The target is PRTRC system protein C from Chloroflexota, possibly a single domain of it.

Target sequence: MTDQTPNRVFKIGSVRIVEDASLAGKTPQEVQKLLAPLYPQIENATIREHTDEASGVTEITYHAAPGRKG

Starting nanobody, numbered sequentially along the chain: QVQLQESGGGLVAAGGSLRLSCAASGNLSNAIYVGWYRQAPGKERELVASIFAGGDTDYADSVKGRFTISRDNAKNTVYLAMASLKPEDTAVYYCAALYVEPLPYDPGYYESQQYWGQGTQVTVSS

All structures and effects described here come from computation, not from experiment.

## Design 1: Val100 to Glu, Tyr110 to Val

For Val100 to Glu with Tyr110 to Val, both in the binder's CDR3, the model predicted greatly impaired binding. In the starting design, our first template, both residues rested on the target's Ile17. Tyr110 also touched Val15 and formed backbone hydrogen bonds with Arg16 and Val18. The variant had no reliable pose. A charge beside this hydrophobic strand or a shorter side chain at 110 could have been responsible.

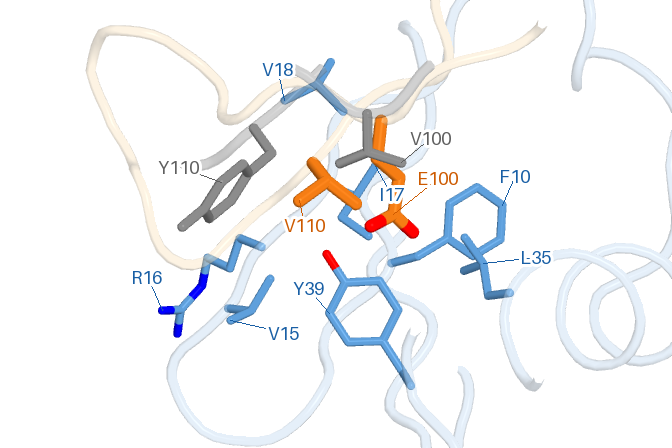
Val100 to Glu and Tyr110 to Val, laid onto the template's pose near the target's Val15 and Ile17, with old side chains gray, new ones orange and target residues blue. Each close-up shows one of several predicted models, with close polar atoms joined by dashes; the discussion ignores those that don't recur across predictions.

## Design 2: Gln114 to Gly

The computed verdict on Gln114 to Gly, in CDR3, was strongly detrimental. Gln114 had touched the target's Ser22 and hydrogen-bonded through its backbone to Asp20. With glycine, the model could not place the binder with confidence. Glycine can still make backbone bonds, so the lost side chain or added flexibility may have been the cost.

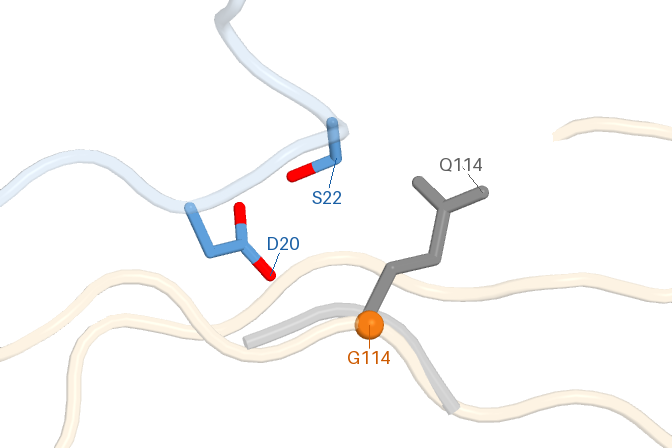
Gln114 to Gly beside the target's Asp20 and Ser22.

## Design 3: Gly108 to Asn, Tyr110 to Asp

According to the prediction, Gly108 to Asn with Tyr110 to Asp made the binder far worse at holding the target. Both CDR3 residues had paired with the backbone of the target's Arg16, and no dependable pose remained. Aspartate is a poor partner for the target's Val15 and Ile17, though replacing the flexible glycine may also have hurt.

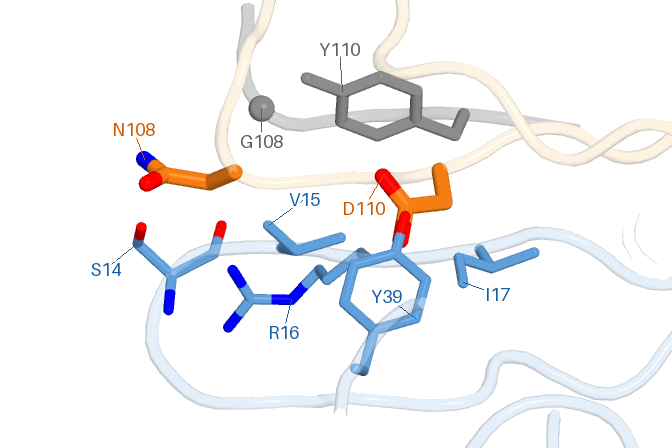
Gly108 to Asn and Tyr110 to Asp, laid onto the template's pose along the target's Ser14 to Ile17.

## Design 4: Ile32 to Tyr, Tyr33 to Phe

Modelled binding fell sharply with Ile32 to Tyr and Tyr33 to Phe in CDR1. Ile32 had nestled against the target's helical Leu34 and Leu35, while Tyr33 only grazed Ser22 and Leu34. The variant's placement was uncertain. A ring at 32 may have crowded the helix, but the two substitutions could not be separated.

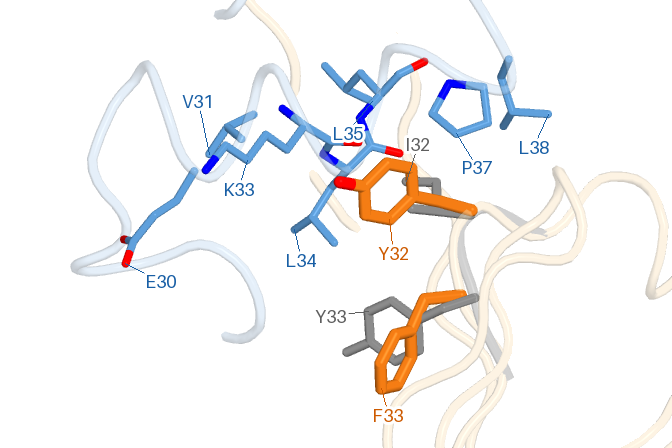
Ile32 to Tyr and Tyr33 to Phe, laid onto the template's pose near the target's Leu34, Leu35 and Leu38.

## Design 5: Gln114 to Tyr

Gln114 to Tyr was judged inconsequential for predicted binding. Tyrosine lay against the target's Asp20 and hydrogen-bonded to it, and the pose shifted. The binder's Ile32 moved from Leu34 and Leu35 to Ile17, its Tyr33 gained a hydrogen bond to Asp20, and its Tyr109 left Arg16. Gains and losses apparently balanced, and the template stayed.

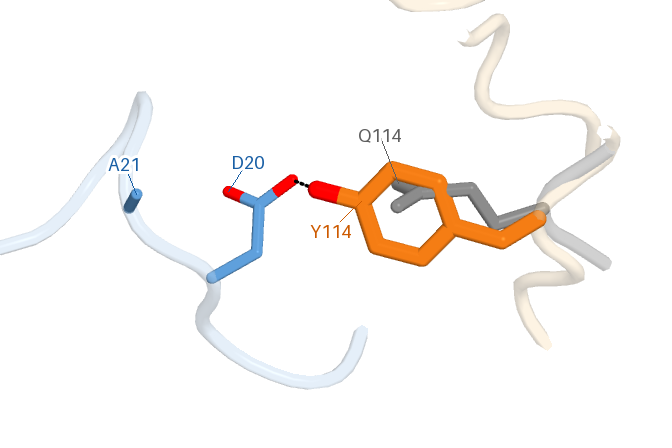
Gln114 to Tyr near the target's Asp20 and Ala21, with the old binder laid onto the new pose.

## Design 6: Ile32 to Lys, Gln113 to His

The prediction for Ile32 to Lys in CDR1 with Gln113 to His in CDR3 was a much poorer hold on the target. No convincing pose emerged. Gln113 had only brushed the target's Asp20, whereas Ile32 had sat on Leu34 and Leu35. A charge among those leucines is a plausible cause, although it was not tested alone.

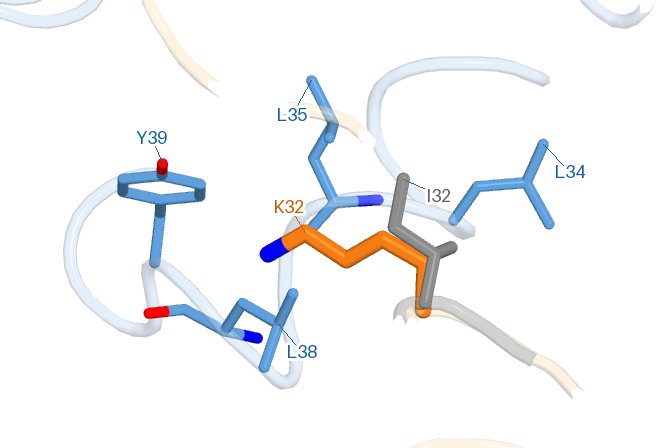
Ile32 to Lys, laid onto the template's pose near the target's Leu34, Leu35, Leu38 and Tyr39.

## Design 7: Val100 to Leu

For Val100 to Leu, the model returned essentially unaltered binding. Leucine kept valine's contact with the target's Ile17 and also reached Tyr39. This hydrophobic spot seemed to tolerate an extra carbon without rewarding it, so valine stayed.

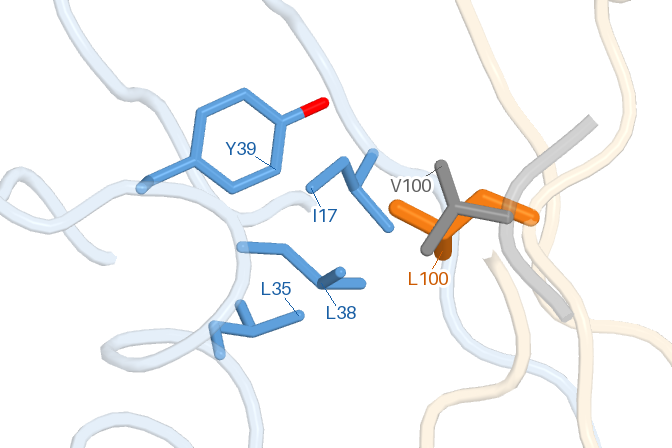
Val100 to Leu among the target's Ile17, Leu35, Leu38 and Tyr39.

## Design 8: Tyr110 to Leu

Tyr110 to Leu came out as beneficial in the prediction. The pose shifted, and CDR3 slid along the target's strand. Tyrosine had paired with the backbone of Arg16 and Val18, but leucine paired with Ser14 and Arg16 while still touching Val15. The binder's Ser112 gave up its backbone pairing with Val18 and its bond to the Asp20 backbone, and paired with Arg16 instead.

In CDR1, Ile32 traded the target's Leu34 for Ile17, and Tyr33 gained a hydrogen bond to Asp20. Similar CDR1 changes had brought no benefit in Design 5, so leucine's fit in the new strand alignment may have mattered more. This design became the template.

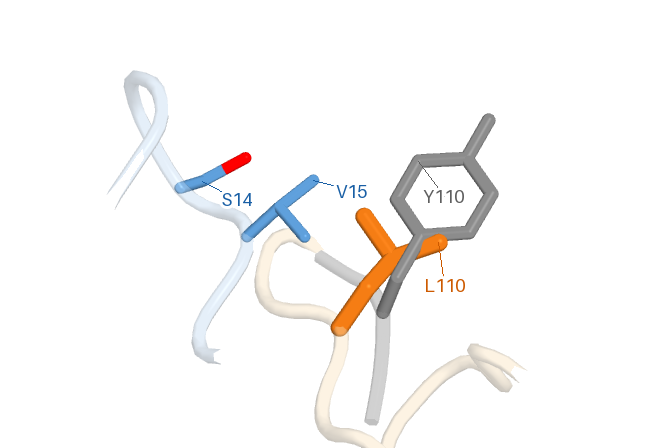
Tyr110 to Leu beside the target's Ser14 and Val15, with the old binder laid onto the new pose.

## Design 9: Tyr33 to Lys, Ser50 to Tyr

According to the model, Tyr33 to Lys in CDR1 with Ser50 to Tyr in CDR2 left the binder worse at holding the target. Lys33 replaced tyrosine's hydrogen bond to the target's Asp20 with a salt bridge and also bonded to Ser22. Tyr50 pressed on Ser22, which serine had hardly reached. Meanwhile the binder's Ile32 lost Leu35 and its Phe52 lost Ser22. Crowding around Ser22 may have outweighed the new polar contacts.

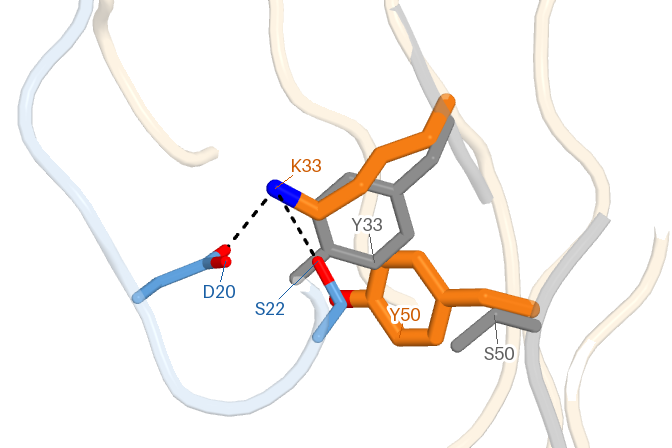
Tyr33 to Lys and Ser50 to Tyr near the target's Asp20 and Ser22.

## Design 10: Tyr33 to Ile

The model predicted improved binding for Tyr33 to Ile. Isoleucine gave up the hydrogen bond to the target's Asp20 and settled against Ser22 and Leu23, while the binder's Ile32 lost Leu35. A smaller side chain may have suited this short target helix well enough to offset those losses. The substitution joined Leu110 in the template.

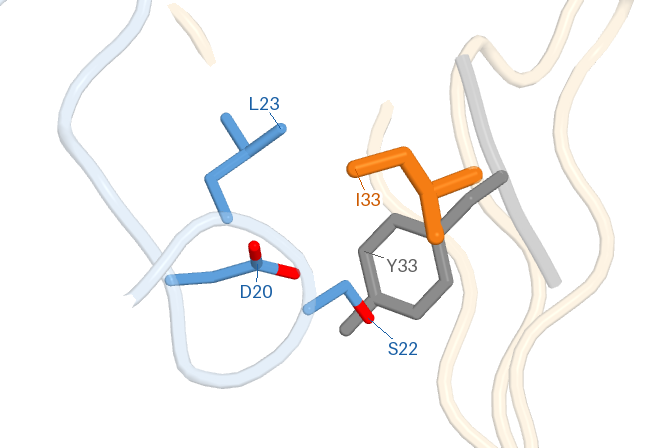
Tyr33 to Ile beside the target's Asp20, Ser22 and Leu23.

## Design 11: Ser112 to Thr

The computed effect of Ser112 to Thr, in CDR3, was negligible. Like serine, threonine paired with the backbone of the target's Arg16, touched Ile17 and hydrogen-bonded to the Val18 backbone. Both carry a hydroxyl, and the extra methyl group apparently added little. Serine was kept.

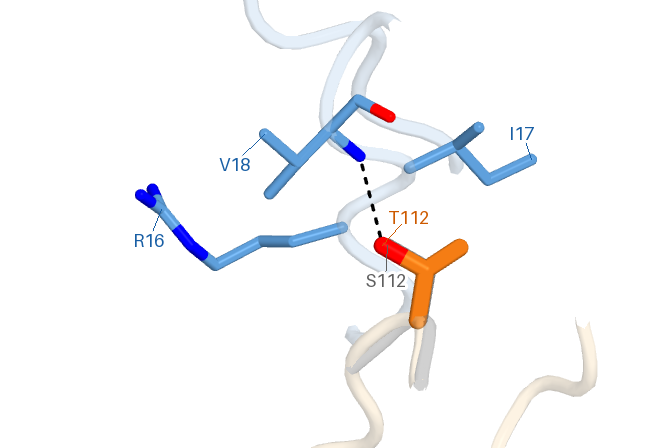
Ser112 to Thr along the target's Arg16, Ile17 and Val18.

## Design 12: Phe52 to Leu

Phe52 to Leu, in CDR2, was predicted to weaken the binder's hold. The ring had spanned the target's Ser22, Leu23 and Leu34, whereas leucine reached only Leu34. The binder's Ser50 also lost a hydrogen bond to Ser22. Bridging the two helices probably took the broader side chain, and phenylalanine stayed.

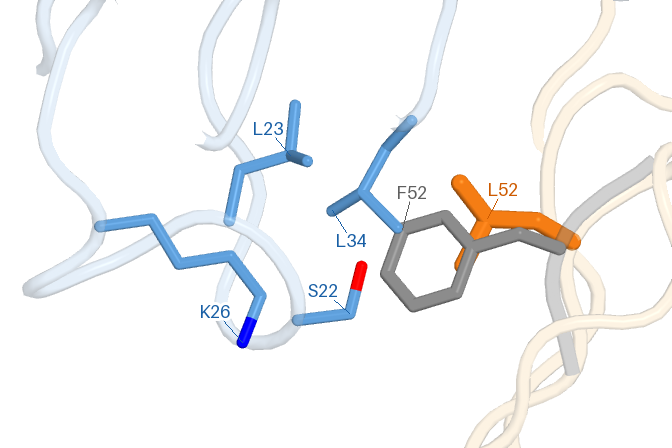
Phe52 to Leu among the target's Ser22, Leu23, Lys26 and Leu34.

## Design 13: Tyr109 to Trp

Modelled binding was about the same with Tyr109 to Trp in CDR3. Tryptophan kept tyrosine's contact with the target's Ser14 and extended to Arg16, and the binder's Gln114 gained a hydrogen bond to Asp20. Either ring seemed to suit this polar surface, and the template was unchanged.

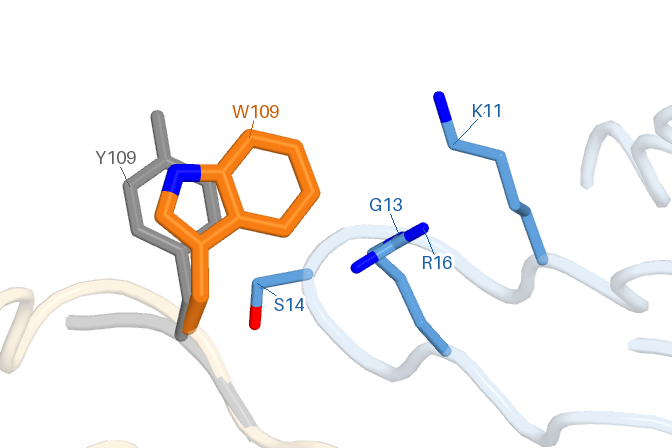
Tyr109 to Trp near the target's Ser14 and Arg16.

## Design 14: Ala53 to Pro

The model's verdict on Ala53 to Pro, in CDR2, was neutral. Proline added the target's Leu35 to alanine's contact with Leu38. The binder's Gln114 gained a hydrogen bond to Asp20, but its Ser50 lost one to Ser22. These small changes may have cancelled out, and alanine remained.

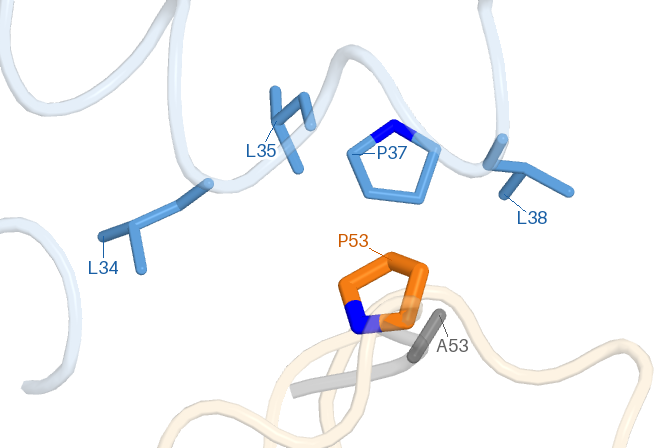
Ala53 to Pro against the target's Leu35, Pro37 and Leu38.

## Design 15: Val100 to Trp

According to the prediction, Val100 to Trp made the binder much worse at holding the target. Tryptophan retained valine's contacts with the target's Val15 and Ile17 and added Leu38 and Tyr39, while the binder's Gln114 bonded to Asp20. These contacts did not explain the drop, though the large ring may have fitted only with strain. Valine was retained.

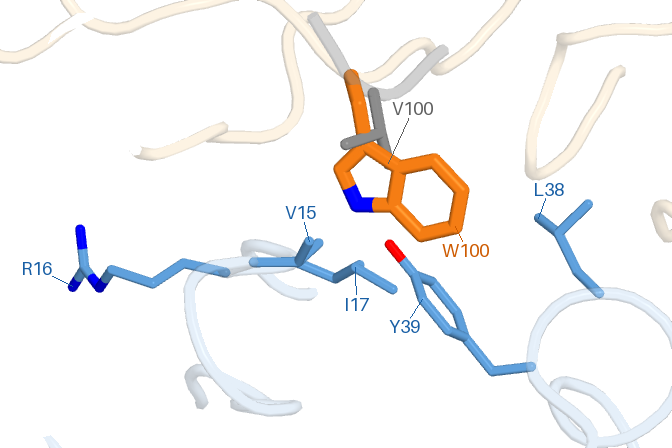
Val100 to Trp among the target's Val15, Ile17, Leu38 and Tyr39.

## Design 16: Ile33 to Asn, Tyr109 to Trp

For Ile33 to Asn with Tyr109 to Trp, the model predicted better binding. Asn33 kept the target's Ser22 but lost Leu23, and Trp109 lay on Ser14 as tyrosine had. Elsewhere in the binder, Ile32 regained Leu35, Phe52 reached Lys26, and Gln114 bonded to Asp20. Trp109 alone had been neutral on this template, which points to Asn33 or the combination. A compact polar residue beside Ser22 may have let its neighbors settle closer. Both substitutions were kept.

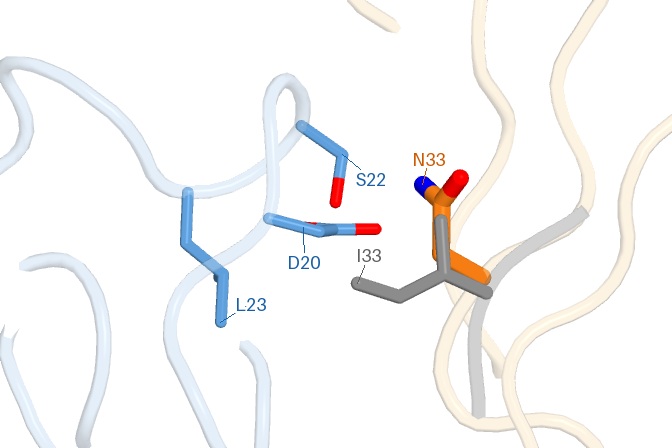
Ile33 to Asn beside the target's Asp20, Ser22 and Leu23.

## What the target wants

Design 16 was the best overall, with a confidently modelled interface and far better predicted binding than the start. It carried Tyr33 to Asn, Tyr109 to Trp and Tyr110 to Leu.

Final sequence: QVQLQESGGGLVAAGGSLRLSCAASGNLSNAINVGWYRQAPGKERELVASIFAGGDTDYADSVKGRFTISRDNAKNTVYLAMASLKPEDTAVYYCAALYVEPLPYDPGWLESQQYWGQGTQVTVSS

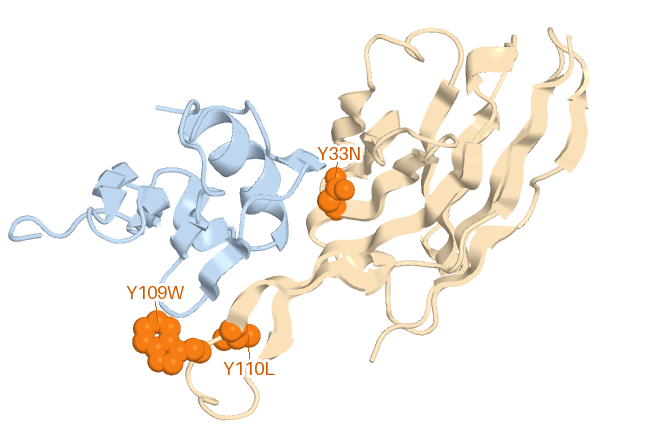
The final complex, with the target pale blue, the binder pale orange and the side chains that differ from the start as orange spheres.

The predictions favor a CDR3 that runs along the target's strand, with the binder's 110 and 112 bonding to the backbone between Ser14 and Val18. They favor leucine at 110, a small hydroxyl side chain at 112, either tyrosine or tryptophan at 109, and a modest aliphatic residue at 100 over the target's Val15 and Ile17. Glutamine at 114 reached the target's Asp20, and tyrosine served about equally in the starting design.

Against the target's helices, the predictions favor isoleucine at binder position 32, a compact residue such as asparagine at 33, phenylalanine at 52, and alanine or proline at 53. The final model also had salt bridges from the binder's Asp58 to Lys26 and from its Glu111 to Arg16, and framework residues Tyr37 and Leu47 resting on the target's Ala21, though none of these was varied.

The predictions argue against tryptophan at 100, glycine at 114 and leucine at 52. Less certainly, because they came in pairs, they also disfavor charges at 32, 100 or 110 and extra bulk at 32 or 50. On this target, a side chain's fit appeared to count for more than how many residues it touched.